Designing an antibody against a streptococcal acyl carrier protein

How does an antibody grip a surface made mostly of charged and polar side chains? That is the problem posed by this largely helical site on acyl carrier protein from Streptococcus. Lysines sit close to glutamates and aspartates, all comfortable in water, and a binder has to compensate for the water it displaces.

The target sequence is: MTKEDILAKMQKMIVEQLGEDDIEVTMDTNFKDDLGADSITLTEFVINVEDEFDLEILDEEVEDVRTMGQMVDYLYEKTK

We start from this antibody Fv: VH: QVQLVESGPGRVKPSQTLSLTCTVSGDSVSKSFYVWNWIRQPAGKELEWIGRIRSRGRTRYNPSLKSRVTISVDRSKNEFSLTLNSVTAADTAVYFCGRGLLTSPIAYWGQGTLVTVSS VL: AIQMTQSPSTLSASVGDRVTITCRASQDIVFFLAWYQQKPGKAPKLLIYDANKLQSGVPTRFSGSGSGTEFTLTISSLQPDDFASYYCQQYLDDVTFGRGTKVEIK

Computed backbone of the complex, before any changes:
């Protein structure tokens, strides 16, 4: 799975989770600043990612993630 | 293992309302990452997606059916339901419920239930 | 709505044949494409998801390929159990199924 493929899945997940079809997500998209995510929303997002990718994500592995690109990079390394 | 079972009347008269329930066992309709679908298939014809619902009630419907369709979830009973108003013979089909994920297709299907629309 | 054009509608084949089924989307669906097998009186069974990923428990003779607008399901060596109808499904924007392909004994 390429980083572009992972970003496409992230885009679809965000649209589904937020209910906003118009959201454009890029590698630079900031979860809090651009998507308005609070800690509960981010926790739900990570749970959804674990299930979609069939992964276990430890809190400390993603605690410093702020942007979509950081999440994509993490998932790329876990799925290669 | 998750199981989905459709239930409801096998026959509905024209112009009446079709109502079906999908009972979920072995997992929870309350999980945010599950997407709960209704699909139908007339005898010898193609599959037609009716719509879907998520645990907090957000729905999406097939545009061709949207004016007649309501899908709901009952988290306390671990069920989700389909209501289709003003039915005609064209609504005769096998109705399936199914579970997917936010970015994944429907992997788990019920066995289906035949609903016949006739006088 | 995204339209799915599936071909052929019917194909006749023998055990051991290589079978190819095609699906075309009316717009770019990236890789959000699934393949299902359905036998009479049964629910569809998921074979392939994300265009080319094999669902758990599905025999390796099934494979998927393609991206964007054109997708292919391949059965490398048809078995007696594979005579069935096959459907593609897009899941980029809502859900749309192809019309199906019936694989029959020659």
């Amino acid at each position: 799975m390429t980083k572009e493929d992972i970003l496409a899945k992230m885009q679809k997940m965000i649209v589904e989770q937020l209910g906003e079809d118009d959201i454009e997500v890029t590698m630079d998209t900031n979860f809090k600043d651009d998507l308005g995510a609070d800690s509960i929303t981010l926790t739900e997002f990570v749970i959804n990612v674990e299930d979609e990718f069939d992964l276990e994500i430890l809190d400390e592995e993603v605690e410093d993630v702020r942007t979509m690109g950081q999440m994509v990079d993490y998932l790329y390394e876990k799925t290669k | 293992q998750v199981q989905l079972v459709e239930s409801g009347p096998g026959r509905v008269k024209p112009s009446q309302t079709l109502s079906l329930t999908c009972t979920v066992s072995g997992d929870s309709v309350s999980k945010s990452f599950y997407v709960w679908n209704w699909i139908r298939q007339p005898a010898g014809k193609e599959l037609e997606w009716i719509g879907r619902i998520r645990s907090r009630g957000r729905t999406r419907y097939n545009p061709s059916l949207k004016s007649r369709v309501t899908i709901s979830v009952d988290r306390s009973k671990n069920e989700f339901s389909l209501t289709l108003n003003s039915v005609t013979a064209a609504d005769t089909a096998v109705y399936f419920c199914g579970r997917g994920l936010l970015t994944s297709p429907i992997a788990y299907w019920g066995q289906g239930t035949l609903v016949t629309v006739s006088s | 709505a995204i339209q799915m054009t599936q071909s052929p509608s019917t194909l006749s084949a023998s055990v051991g044949d290589r079978v190819t089924i095609t699906c075309r989307a009316s717009q770019d669906i990236v890789f959000f494409l699934a393949w299902y097998q359905q036998k009479p009186g049964k629910a569809p069974k998921l074979l392939i998801y994300d265009a080319n990923k094999l669902q758990s428990g599905v025999p390796t003779r099934f494979s998927g390929s393609g991206s964007g607008t054109e997708f292919t399901l391949t059965i490398s060596s048809l078995q007696p159990d594979d005579f069935a109808s096959y459907y593609c499904q897009q899941y980029l924007d809502d859900v749309t199924f192809g019309r199906g392909t019936k694989v029959e004994i020659k």

All the structures and effects here are computed predictions, untested by experiment. Antibody residues are marked HC for heavy chain or LC for light chain, unmarked residues belong to the target, and numbering is sequential along each chain. Each mutant is compared with the parent, the best design up to that point.

At the outset, CDR-H1 lies against E44, I47, N48 and D51, while the arginines of CDR-H2 face E16, G19 and D21. CDR-H3 reaches across to E52, and the light chain covers D5, A8, K9 and K12.

We begin with HC F33T/L102M, which is predicted to boost binding. In CDR-H1, phenylalanine rested against I47, N48 and D51. Threonine keeps only D51 of these, but adds a hydrogen bond to E52. In CDR-H3, methionine preserves leucine's contacts with E16, N48 and E52 and gains a backbone hydrogen bond to K12. Elsewhere, HC K31 pairs with D51, while HC T103 loses its hydrogen bonds to K9. Either mutation could be responsible, and both go into the new parent.

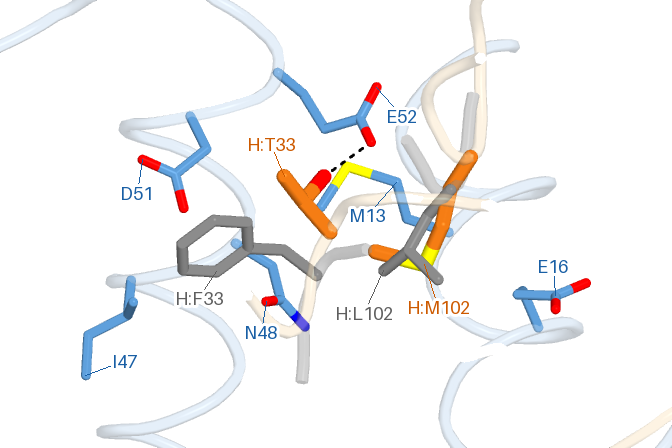
HC F33T/L102M near E16, N48, D51 and E52, with old side chains gray, new ones orange and target residues blue. Dashes in these pictures mark polar contacts in a single prediction; the description keeps to bonds found in a majority of the models.

With LC Y91S/L92P, in CDR-L3, predicted affinity decreases. Tyrosine made a backbone hydrogen bond to K12, whereas serine has no lasting contact. Proline lies closer against K12 than leucine did, but HC M102 loses its bond to that lysine. Perhaps nonpolar contact is a poor substitute for the lysine's polar partners.

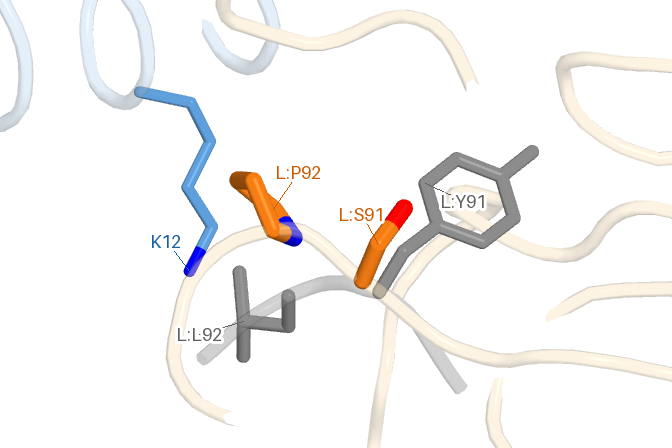
LC Y91S/L92P beside target K12.

HC R56L with LC F32Y is predicted to diminish binding. Leucine gives up the arginine's salt bridge from CDR-H2 to E44. In CDR-L1, phenylalanine covered A8, K9 and K12, while tyrosine lies against K12 alone and hydrogen bonds to the backbone of A8. HC T103 and LC L92 also gain hydrogen bonds, so added polar contacts do not guarantee a better design.

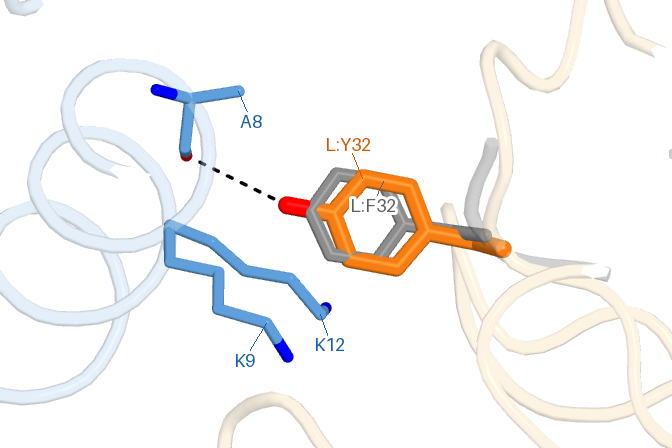
LC F32Y with target A8, K9 and K12.

Next comes HC T33N/T103Y, which is predicted to be severely damaging. The mutant cannot be placed reliably on the target, so we can only reason from the parent. There, HC T33 touches D51 and E52, and HC T103, in CDR-H3, nestles among K9, K12, M13 and E52, hydrogen bonding to the glutamate. Tyrosine may be too large for that space, though the asparagine could contribute.

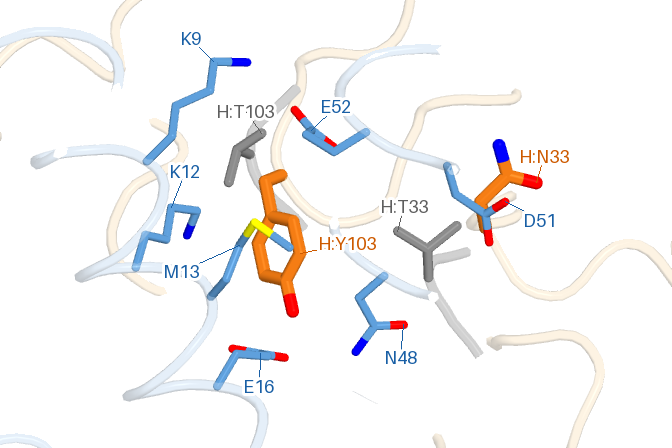
HC T33N/T103Y among target K9, K12, M13, D51 and E52.

HC R58W/S104D is predicted to destabilize the complex. In CDR-H2, arginine offered E16 a salt bridge and a hydrogen bond to its backbone; tryptophan leans on Q17 instead. In CDR-H3, serine only grazed K9 and E52. Aspartate pairs with K9 but also approaches the negative E52, which shows the difficulty of a mixed surface: a charge that suits one neighbor may repel another.

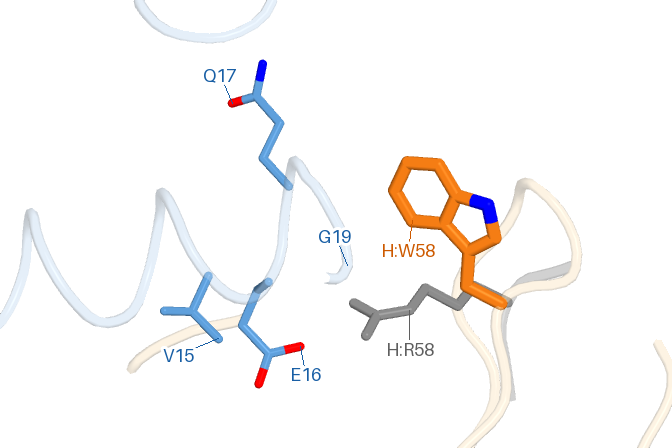
HC R58W near target E16, Q17 and G19.

For HC T103D with LC K53W, predicted affinity decreases sharply, and no dependable bound structure emerges. LC K53, in CDR-L2, only brushed M1, whereas HC T103 was central. A carboxylate beside E52 is therefore the likelier culprit, although this pair cannot establish that.

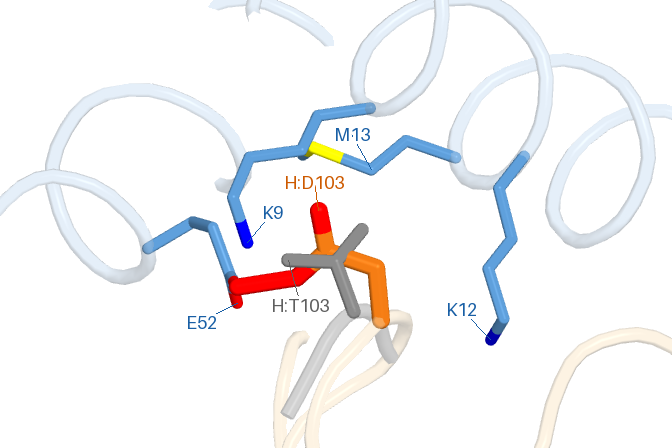
HC T103D with target K9, K12, M13 and E52.

HC R54K/M102R is predicted to diminish binding greatly, again leaving no trustworthy contacts to inspect. In the parent, HC R54 of CDR-H2 holds E16 by both backbone and side chain, and HC M102 lies against E16 and N48. Lysine may not reproduce arginine's hydrogen-bond geometry, and the new arginine may bring positive charge too near K12.

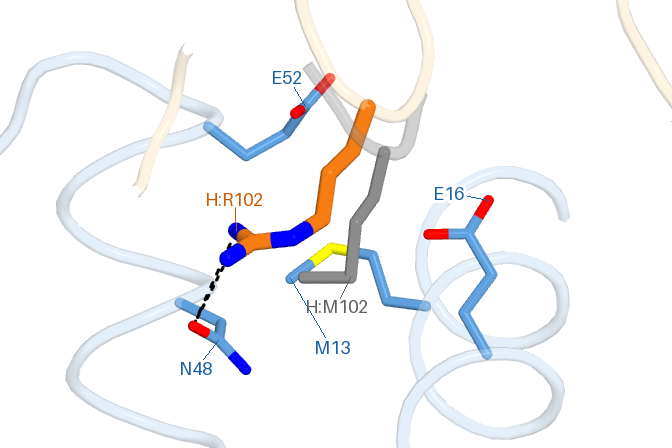
HC M102R among target M13, E16, N48 and E52.

Now take LC F32Y/L92F, which is predicted to be damaging. Tyrosine again exchanges nonpolar contact with A8 and K9 for a hydrogen bond to the A8 backbone. LC F92 makes a backbone hydrogen bond to K12, which leucine hardly reached, but HC M102 loses its own. The recurrence casts suspicion on the tyrosine without isolating it.

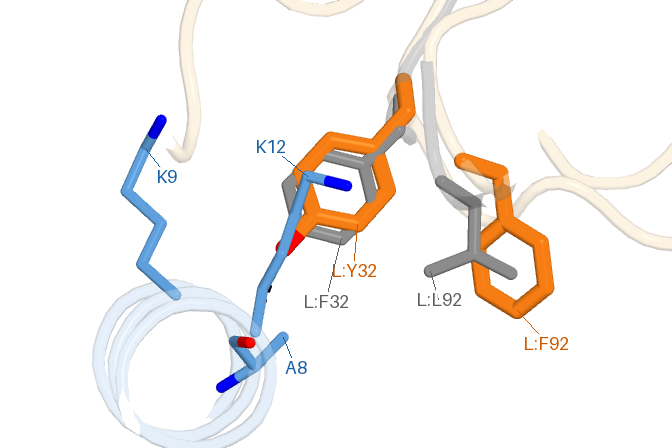
LC F32Y/L92F beside target A8, K9 and K12.

HC T33I/R56N is predicted to stabilize the complex substantially. Isoleucine gives up threonine's hydrogen bond to E52, but fits against N48, D51 and E52 and makes a backbone hydrogen bond to N48. HC T103 also recovers its bonds to K9. Asparagine drops the salt bridge to E44 and finds no stable partner, so that bridge appears dispensable. The isoleucine is the more plausible source of the gain, since even charged residues have methylene groups for a hydrophobic side chain to cover. Both mutations are carried forward in the new parent.

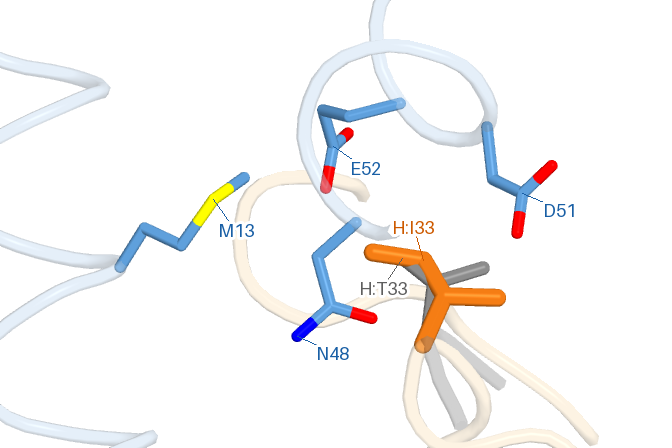
HC T33I with target M13, N48, D51 and E52.

With HC I33T/M102L, predicted affinity decreases. Threonine still touches N48 and D51, but lacks isoleucine's contact with E52 and backbone bond to N48. Leucine keeps most of methionine's contacts, except the backbone bond to K12. The salt bridges from HC R54 to E16 and HC R60 to D21 also disappear, suggesting that these positions influence how the neighboring loop sits.

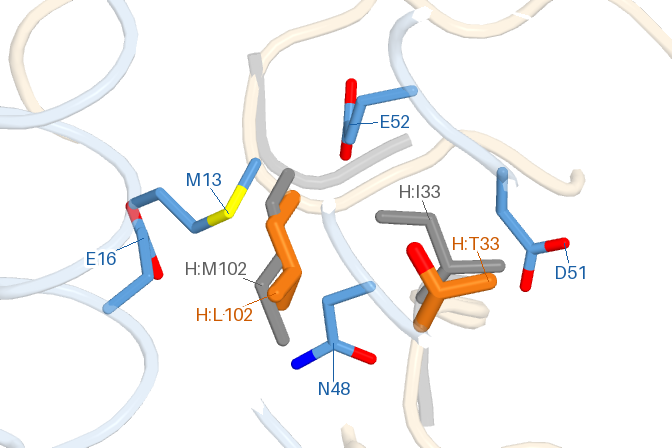
HC I33T/M102L near target E16, N48, D51 and E52.

HC R58L/L101F is predicted to be tolerated, with no clear gain, so the parent stays. Leucine loses arginine's hydrogen bond to the E16 backbone and most of its contact with G19, and HC R54 loosens its hold on E16. In CDR-H3, phenylalanine extends the old leucine's contact with E52 to D51 as well. These effects may cancel, or each may be small.

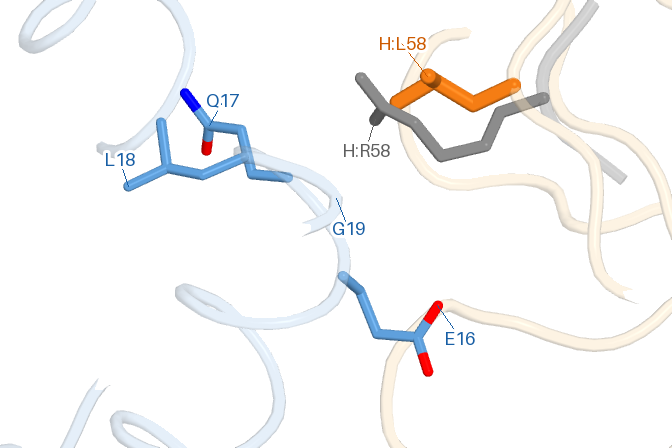
HC R58L beside target E16, Q17, L18 and G19.

HC R54W/R60Y, both in CDR-H2, is predicted to diminish binding. Tryptophan still touches and hydrogen bonds to E16 but cannot form arginine's salt bridge, and tyrosine forfeits the one to D21. HC I33 and HC M102 lose backbone bonds to N48 and K12, respectively. This acidic patch seems to prefer positive charge to aromatic bulk.

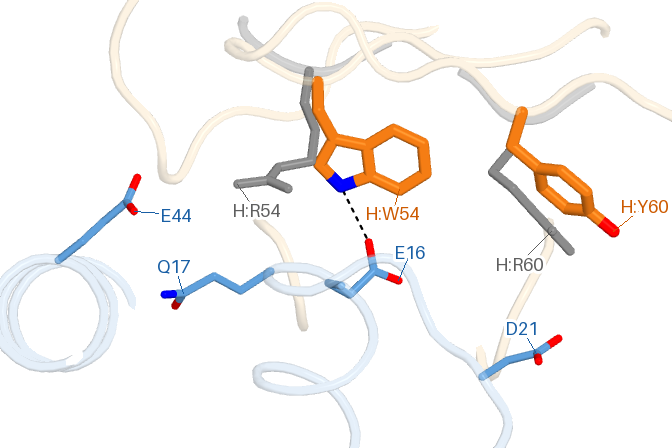
HC R54W/R60Y with target E16, Q17, D21 and E44.

For HC I33L/R54P, the complex is predicted to be strongly destabilized. Leucine retains D51 but lets go of N48 and E52, hinting that branching matters even between isomers. Proline keeps none of arginine's interactions with E16 and may also distort the loop. Meanwhile, HC R52 comes close to the like-charged K12.

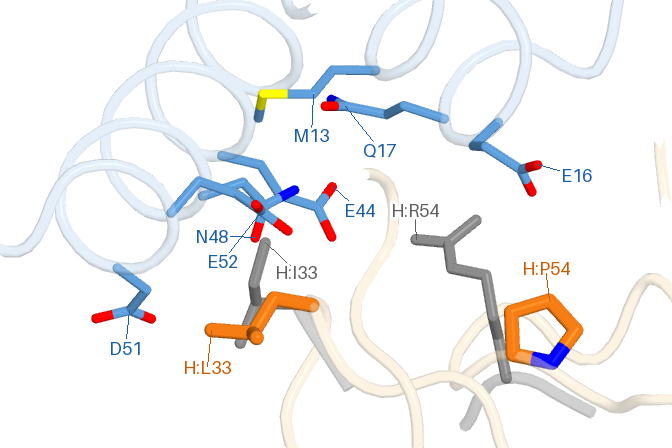
HC I33L/R54P near target E16, N48, D51 and E52.

HC T103Q with LC Y91V is predicted to be highly damaging, and the bound arrangement is too uncertain to interpret. In the parent, the threonine hydrogen bonds to both K9 and E52, and the tyrosine's backbone engages K12. Glutamine is polar too, but may be too long to bridge the same gap. Every replacement of HC T103 so far has fared this badly, though always alongside another mutation.

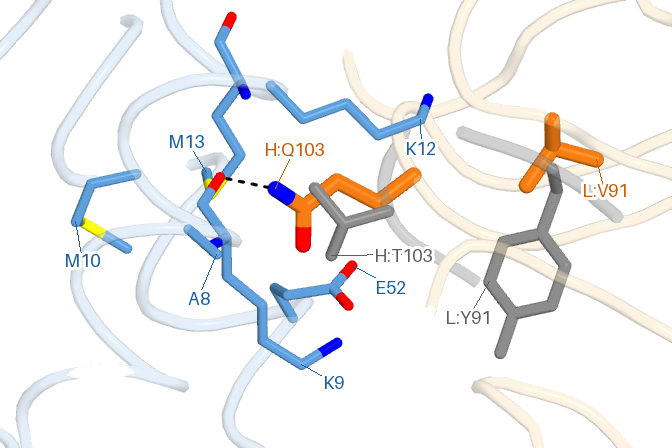
HC T103Q and LC Y91V among target K9, K12, M13 and E52.

When we combine HC R54E with LC F31V, predicted affinity decreases steeply. Glutamate puts a negative charge beside E16, where arginine made a salt bridge. In CDR-L1, phenylalanine spanned D5, A8 and K9, while the smaller valine reaches only D5. Repulsion and lost coverage probably both contribute, and a new salt bridge from HC R58 to D21 does not rescue the mutant.

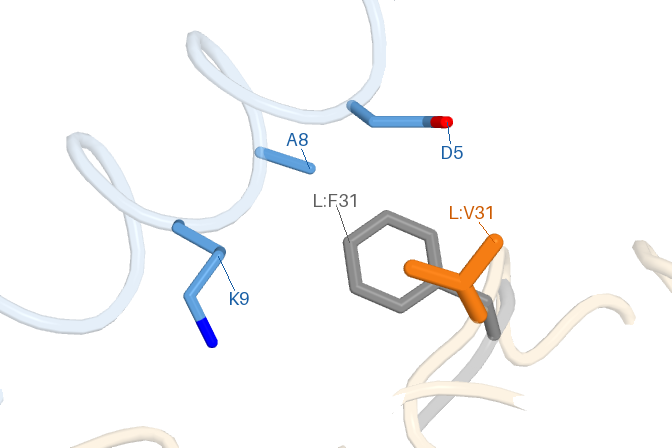
LC F31V beside target D5, A8 and K9.

HC I33L with LC F32L is predicted to destabilize the complex severely. No reliable structure is available to explain why. The original side chains covered separate patches, one around N48 and E52 and the other from A8 to K12. Since both replacements remain hydrophobic, shape presumably matters in at least one place.

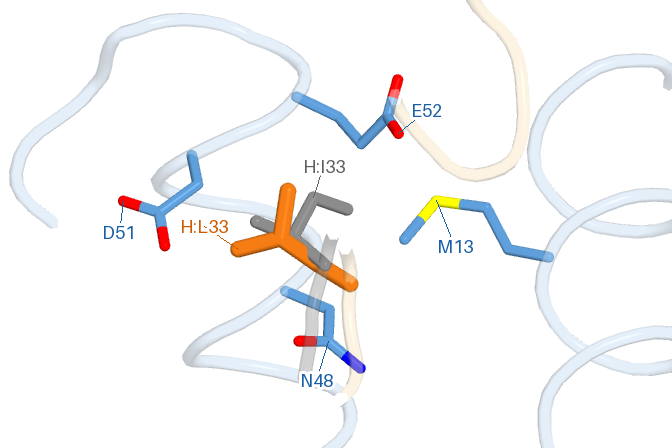
HC I33L with target M13, N48, D51 and E52.

HC L101N with LC V30M is predicted to leave binding about the same, and we keep the parent. Asparagine only skims D51 and E52, where leucine rested on E52. In CDR-L1, methionine settles against A8, which valine scarcely reached. HC L101 has now given way to both an aromatic and a polar residue without a clear net cost, suggesting a permissive position.

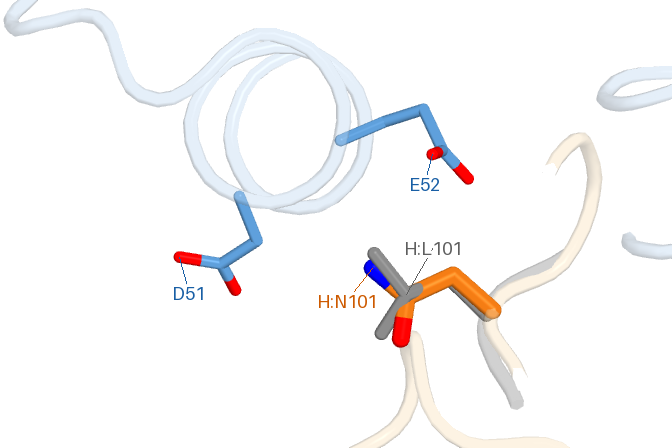
HC L101N near target D51 and E52.

HC I33V with LC F32Y is predicted to diminish binding. Valine preserves isoleucine's contacts with N48 and D51, including the backbone bond, but is a carbon shorter and misses E52. Tyrosine hydrogen bonds to the backbones of A8 and K9 instead of lying against those residues. Because the tyrosine has accompanied other setbacks, we cannot say what valine alone costs.

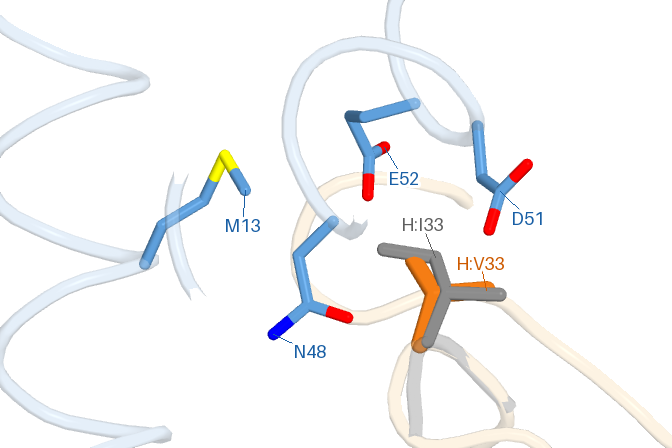
HC I33V among target M13, N48, D51 and E52.

The best design overall therefore carries HC F33I/R56N/L102M with an unchanged light chain. It is predicted to bind far better than the starting antibody, and its interface is modelled with confidence.

Its sequence is: VH: QVQLVESGPGRVKPSQTLSLTCTVSGDSVSKSIYVWNWIRQPAGKELEWIGRIRSNGRTRYNPSLKSRVTISVDRSKNEFSLTLNSVTAADTAVYFCGRGLMTSPIAYWGQGTLVTVSS VL: AIQMTQSPSTLSASVGDRVTITCRASQDIVFFLAWYQQKPGKAPKLLIYDANKLQSGVPTRFSGSGSGTEFTLTISSLQPDDFASYYCQQYLDDVTFGRGTKVEIK

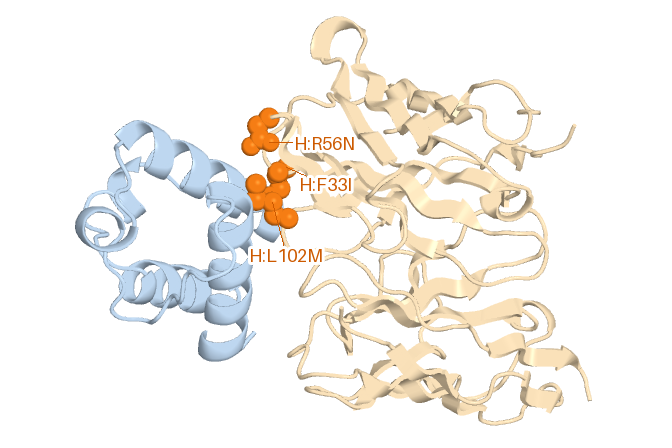
The whole final complex, with the target pale blue, the antibody pale orange and the side chains of HC F33I/R56N/L102M as orange spheres.

So what does this target want? Mutations came in pairs, so the preferences of individual positions are inferences. At the center, the predictions favor the small, polar HC T103 bridging K9 and E52, beside the flexible, uncharged HC M102 lying on E16 and N48. They favor the beta-branched hydrophobic HC I33 against N48, D51 and E52, and positive charge at HC R54 facing E16, supported by HC R52 and by HC R60 at D21. On the light chain, they favor the plain aromatic rings of LC F31 and LC F32 over the helix from D5 to K12, with the backbone of LC Y91 engaging K12.

There appears to be more freedom at HC positions 56 and 101 and LC position 30, and perhaps at HC position 58. The predictions argue against bulk or charge in place of HC T103, arginine in place of HC M102, removing the arginine of HC R54, leucine in place of HC I33, and shrinking the light-chain rings or adding a hydroxyl to LC F32. For all the charge on this surface, they favor closely fitting nonpolar side chains around well-placed hydrogen bonds and salt bridges.